Let's begin with a tryptophan. It sits in a loop of our target, a Rieske domain-containing protein from Canalipalpata, with a proline on one side and a histidine on the other. Its broad ring offers a binder both a surface to lean on and a nitrogen that can donate a hydrogen bond.

Here is the target: MATEQWQHIGSEETLKTKPCNRLHAEDDKRYDLVLVYVRGQFYAMEAWCSHAGGPLFKGDIEDFNGRPHIQCPWHGYLFDAETGKNQLGIKQEMFPTKVENGQVYVQYRCALCTSPFPKS

And here is our starting binder, a nanobody: EVQLVESGGGLVQAGGSLRLSCVASGIDISDDRLAWYRQPPGNERDWVATIYEDKTHYADSVKGRFTVSRDNAKNTLYLQMNSLEPEDTATYYCWDLSWDIWGQGTLVTVSS

Backbone model:
């Protein structure tokens, strides 16, 4: 697979103040992500729960089996925040992140922003 | 301007039915992830039902009684509510999750 570009998200200082940030995708809302801050690290995950499409960015972080999980607010499914895995065999796709010079990036197919894009 | 406007709420006796509408203007909602939420008096908003593409999902408390649908030609989301109970009393909101747009709400009161 071709390596996708690093998309600039925002400053580490701002983004780490919330455990979950919705990342709006420029191309299509189906591609929105949630940026998760746990254990001092950022992780990027599909925003829509694989079960019923619930908004994971509205979910809470729960400790389950010693690991942080995002809980979907609709049916309560738990996804490992670091791996995207669920005990029932469904999972969320994860995307690479990095922090450089105090700025957060996600490797992704299109631009991402913490605010909604204007309709193009 | 972009907006969602709910209608169809009102006072209904237990066991009755209502059909709520959510008309969108300024955007086309036909491919969007759409949901109904409700806020009972003194409580937080709770998820009720979702439609996305050709799939629907429901909260356990309404499954079998409520049906979500949409009419793309009218740019409208619907919620058919049957077998209403006093516990269904709430302000009902539509939400376009794709664009993060909420309606203003419509009040449903179910009397015993």
């Amino acid at each position: 697979m071709a390596t996708e570009q690093w998309q600039h998200i925002g400053s580490e200082e701002t983004l780490k103040t919330k455990p979950c940030n919705r990342l709006h995708a420029e191309d299509d809302k189906r591609y929105d992500l949630v940026l998760v801050y746990v254990r001092g690290q950022f992780y990027a995950m599909e925003a829509w729960c694989s079960h019923a499409g619930g908004p994971l960015f509205k979910g809470d972080i729960e400790d389950f089996n010693g690991r942080p999980h995002i809980q979907c607010p609709w049916h309560g499914y738990l996804f490992d925040a670091e791996t995207g895995k669920n005990q029932l065999g469904i999972k969320q796709e994860m995307f690479p992140t990095k922090v450089e010079n105090g700025q957060v990036y996600v490797q992704y197919r299109c631009a991402l922003c913490t605010s909604p894009f204007p309709k193009s | 301007e972009v907006q969602l406007v709910e209608s169809g709420g009102g006072l209904v006796q237990a066991g009755g039915s209502l059909r709520l509408s959510c008309v969108a203007s300024g955007i086309d909602i036909s491919d969007d992830r759409l949901a109904w939420y409700r806020q009972p008096p003194g409580n937080e908003r709770d998820w009720v039902a979702t439609i996305y593409e050709d799939k629907t999902h429901y909260a356990d408390s309404v499954k079998g009684r409520f049906t979500v649908s949409r009419d793309n030609a009218k740019n409208t989301l619907y919620l058919q509510m049957n077998s209403l109970e006093p516990e269904d009393t709430a302000t009902y909101y539509c939400w376009d999750l794709s664009w993060d747009i909420w309606g203003q709400g419509t009040l449903v009161t179910v009397s015993s």

Numbering runs sequentially along each chain, with no antibody scheme. Nothing here is measured in a lab: the structures are computed, and every effect is judged from a predicted interface.

That tryptophan is the target's W74, and the binder surrounds it with Y37 and W47 from the framework, T50 from CDR2 and L97 from CDR3. The binder's CDR3 also reaches the target's W48 and P55 and its positively charged R22, K29, K58 and K119. Each step edits the best design so far.

We start with W95I/L97T/S98G, all in CDR3. Of the two, the starting design and this variant, the better predicted binder is the starting design, by far. The binder's W95 rests on target P55 and K58, its L97 on W48, P55 and W74, and its S98 on K29. The variant cannot be placed reliably, perhaps because three smaller side chains leave too little to pack.

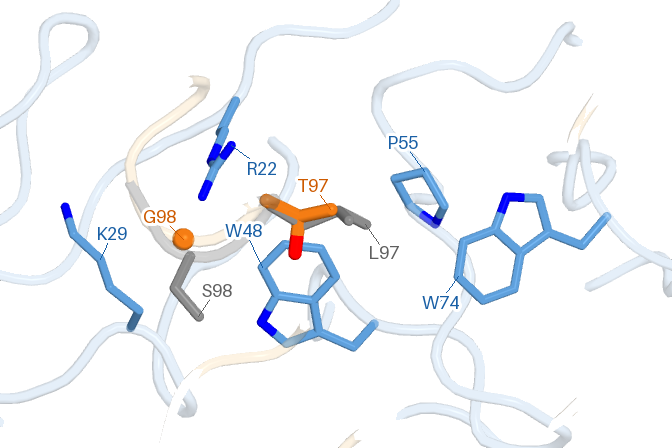
L97T/S98G overlaid on the earlier pose, with old side chains gray, new ones orange, and target R22, K29, W48, P55 and W74 blue. Here and below, any dashes link polar atoms that lie close in one sampled model; the discussion ignores those that don't recur across predictions.

Next is R33I/T50L/W95D, one edit in each CDR. The predicted direction for binding is steeply downward. The binder's R33 lies against target W48 and hydrogen-bonds to the backbone of G53, which an isoleucine side chain cannot do. Aspartate also puts a charge where the ring at 95 meets target P55. No dependable pose emerges, and we cannot separate the edits.

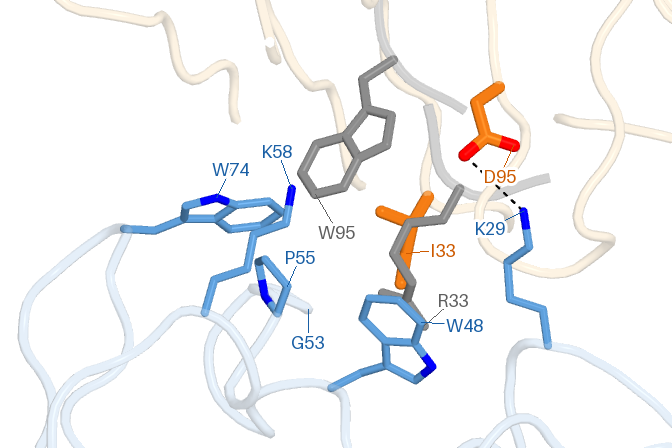
R33I/W95D among target W48, G53, P55 and K58.

The edit R33P/H57R is predicted to weaken binding greatly. Proline lacks the reach of the binder's R33, while arginine brings a long, charged chain to where H57, in CDR2, meets the target's small A52. Either might explain why the variant finds no convincing position.

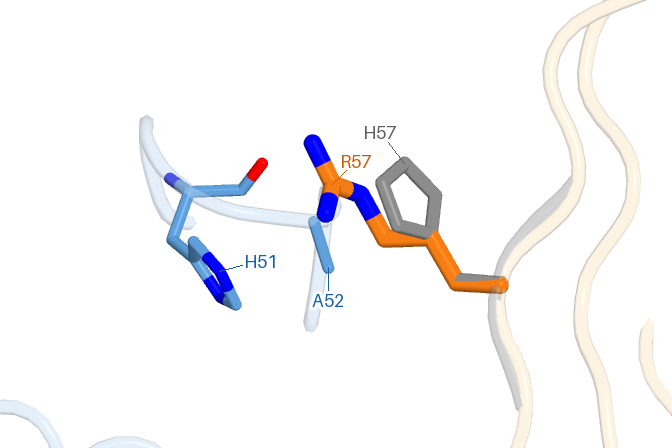
H57R overlaid on the earlier pose, beside target H51 and A52.

Now take R33Y alone. Between this variant and the starting design, the prediction strongly prefers the start. One substitution is enough to leave the pose uncertain, which suggests that a rigid ring cannot reproduce the way arginine reaches both W48 and G53 on the target.

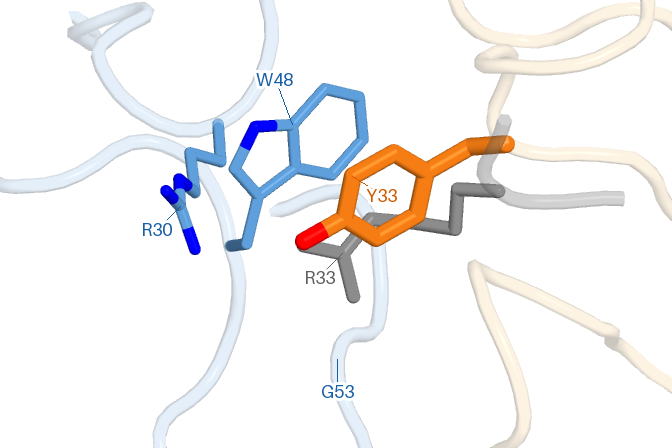
R33Y with target R30, W48 and G53.

For R33K/Y52D, predicted binding moves downward, though less drastically. Lysine keeps the contact with target W48 and the hydrogen bond to G53, and the binder's W95 picks up target F57. In CDR2, however, Y52 grazes target R30, and aspartate holds no steady contact. A long, positive chain seems to preserve the role of position 33, but either edit could carry the cost.

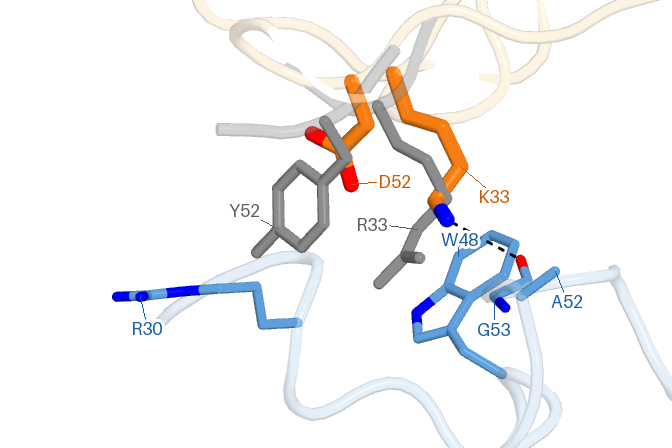
R33K/Y52D near target R30, W48, A52 and G53.

Then comes E53R/S98D, which sharply weakens modelled binding. The binder's E53, in CDR2, just brushes target R30, so arginine there may be repelled. Its S98 touches target K29 and makes a backbone hydrogen bond to R22. Aspartate might seem suited to those neighbours, but without a trustworthy pose we cannot tell what it does.

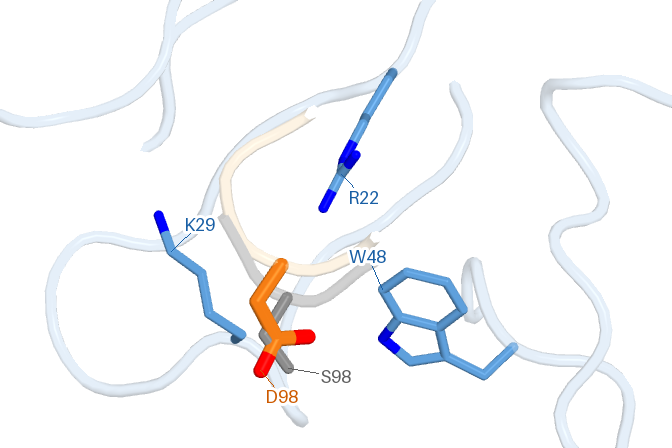
S98D beside target R22, K29 and W48.

We move to CDR1 with I27D/D28T. Of the two designs, the better predicted binder is the variant. Isoleucine at 27 simply leans on target K119, whereas aspartate keeps that contact and adds a salt bridge. At 28, a glancing touch becomes a backbone hydrogen bond to the same lysine. Both plausibly help, and we carry both forward in the best design so far.

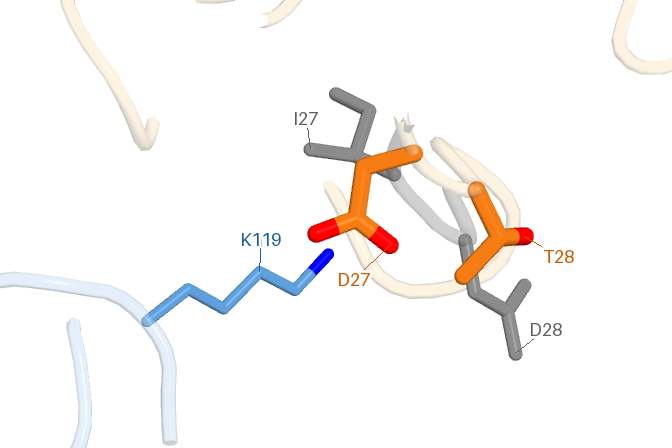
I27D/D28T with target K119.

On that background we try R33Q/Y58F/S98M, and the computed direction is far downward. Before the edit, the binder's R33 rests on target W48, while its Y58, in CDR2, and S98 make backbone hydrogen bonds to target H75 and R22, respectively. Such bonds could survive new side chains, so suspicion falls on position 33, but the variant has no reliable pose to check.

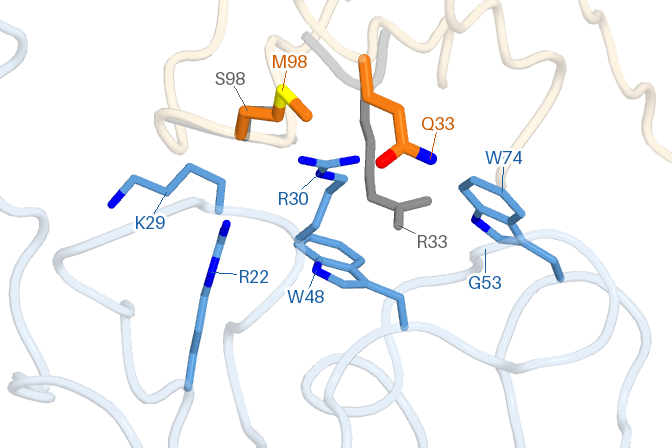
R33Q/S98M among target R22, K29, W48 and G53.

The edit Y52R/L97V/D100L is expected to weaken binding severely. In the best design so far, Y52 lies against target R30, L97 nestles among target W48, P55 and W74, and D100, in CDR3, skims target R22. The variant's placement is unresolved. Like charges meeting at R30, a shorter valine and the loss of an acid near R22 could all contribute.

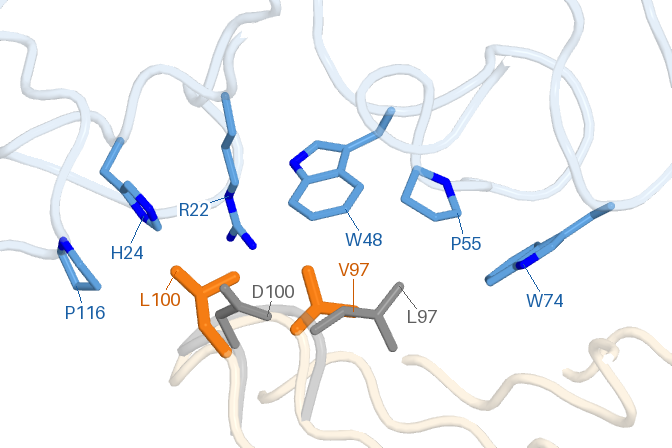
L97V/D100L overlaid on the earlier pose, near target R22, W48, P55 and W74.

Now consider L97T/S98N/D100S. Set against it, the best design so far is much the better predicted binder. Threonine is shorter and more polar than leucine, probably a poor match for the target's two tryptophans. But the binder's side chains near target K29 and R22 change too, and no clear pose tells us more.

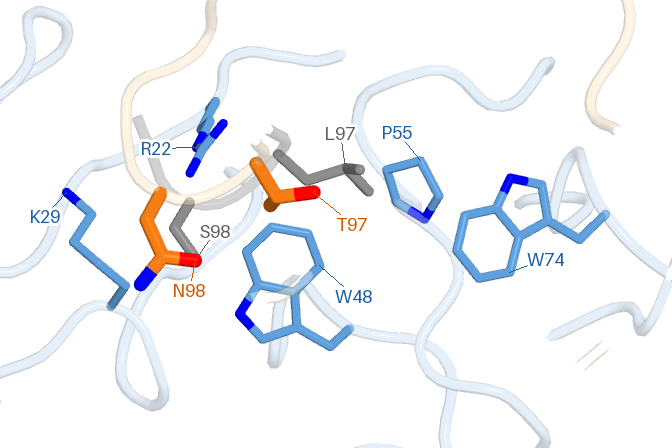
L97T/S98N overlaid on the earlier pose, near target R22, K29, W48 and W74.

With H57S/D100E, predicted binding heads sharply downward. Glutamate actually gains contacts, reaching target H24 and forming a salt bridge with R22. Meanwhile, serine only grazes target A52 and H75, where histidine sits against A52, and the binder's W95 loses target P55. Apparently a new salt bridge need not make up for lost packing.

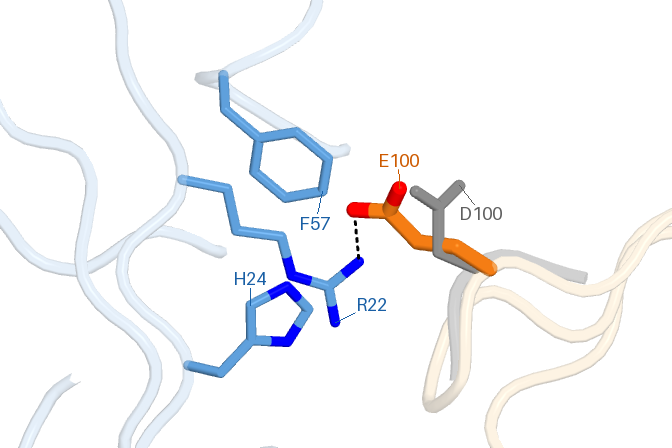
D100E with target R22, H24 and F57.

The next step, H57L/S98Y, greatly weakens computed binding. Leucine still meets target A52, and tyrosine keeps serine's contacts while adding target W48. The visible loss is next to position 57: the binder's Y58 gives up its backbone hydrogen bond to target H75. Replacing the histidine may disturb that stretch, though neither edit is tested alone.

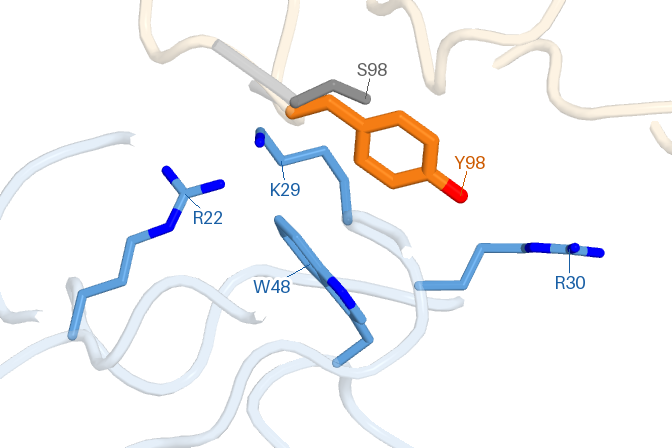
S98Y among target R22, K29, R30 and W48.

What about Y52E? Of the two, the prediction favors the best design so far by a wide margin. Tyrosine lies against target R30, while glutamate hardly reaches it despite the opposite charge. The likely lesson is that this arginine is better served by a broad ring than by charge alone.

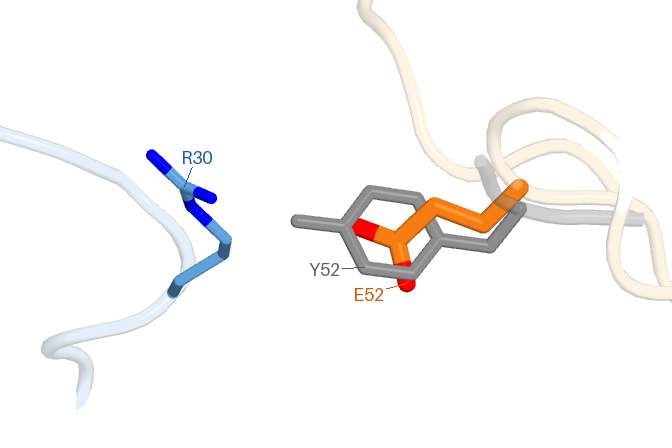
Y52E beside target R30.

For S98W, the predicted direction is upward. Tryptophan retains the backbone hydrogen bond to target R22 and the contact with K29, and extends to R30 and W48. The binder's R33 also gains packing against target G53. A large ring plausibly suits these long, basic side chains and their aromatic neighbour. The earlier tyrosine does not pack against R30 and comes with a second edit, which may explain the difference. We keep S98W.

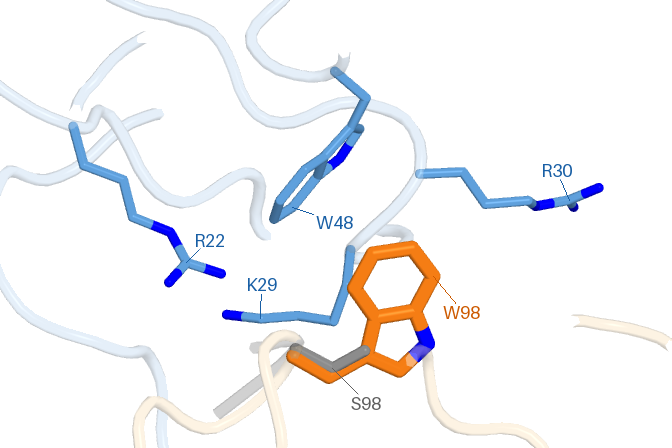
S98W among target R22, K29, R30 and W48.

The edit T50M/K55R/L97M is predicted to strengthen binding. Methionine at 50 meets target W74, as threonine does. Methionine at 97 keeps target W48, W74 and the backbone bond to R22, but lets go of P55. Position 55, in CDR2, has no steady contact either way, and the binder's R33 loses its packing on target W48 and G53. Flexible methionines may fit the rings better, but the contacts do not explain the gain. All three edits go forward.

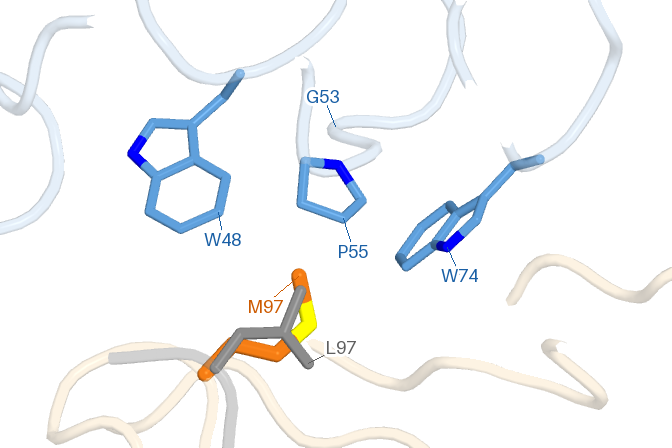
L97M with target W48, G53, P55 and W74.

Now we try H57I/W95H. Between this variant and the best design so far, the latter is by far the stronger predicted binder. Its W95 spans target P55, F57 and K58, a patch that histidine is probably too small to cover, and its H57 sits on target A52. With both replaced, no credible pose appears.

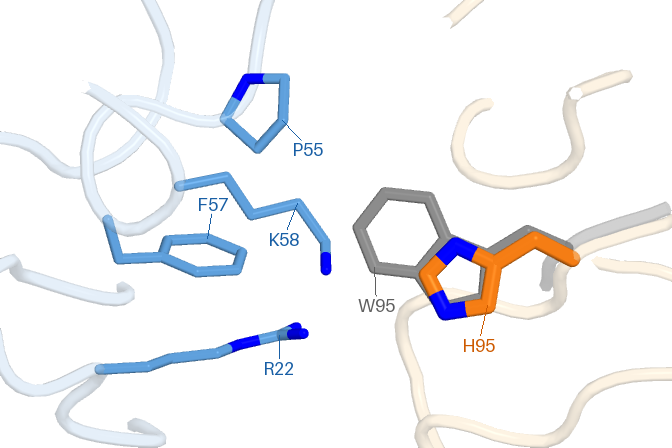
W95H overlaid on the earlier pose, near target R22, P55, F57 and K58.

So the best design overall carries I27D/D28T/T50M/K55R/L97M/S98W. It is predicted to bind far better than the start, and its interface is modelled with confidence.

Here is its sequence: EVQLVESGGGLVQAGGSLRLSCVASGDTISDDRLAWYRQPPGNERDWVAMIYEDRTHYADSVKGRFTVSRDNAKNTLYLQMNSLEPEDTATYYCWDMWWDIWGQGTLVTVSS

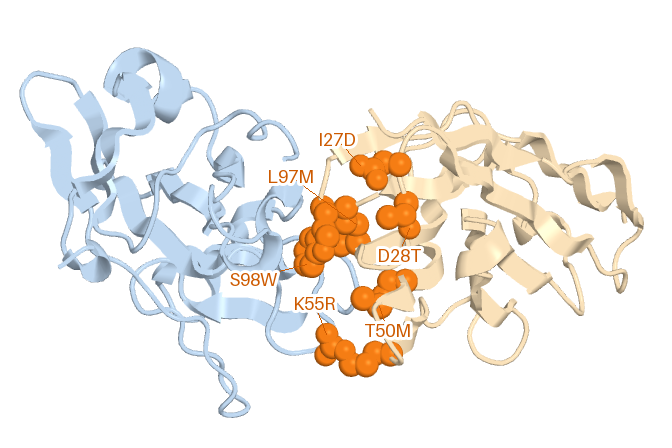
The whole final complex, with the target pale blue, the binder pale orange and side chains that differ from the start as orange spheres.

What, then, does this target want? The predictions favor aromatic and flexible nonpolar side chains around its W74, supplied by the binder's Y37, W47, M50 and M97. They favor tryptophans in CDR3: W95 over target P55, F57 and K58, W98 against K29, R30 and W48, and W99 against K29 and K119. They also favor aspartate at binder position 27, introduced with threonine at 28, facing target K119, and they retain backbone hydrogen bonds to target R22 and H75.

As for what to avoid, every variant that shrinks the binder's 95 or 97, or replaces its H57, fares worse, although always with other edits alongside. Every replacement of its R33 or Y52 also comes with a loss, even though neither is a main contact in the final interface. And however positive this site looks, the predictions do not favor scattering acids across the binder. They favor a well-placed charge with the aromatic packing left intact.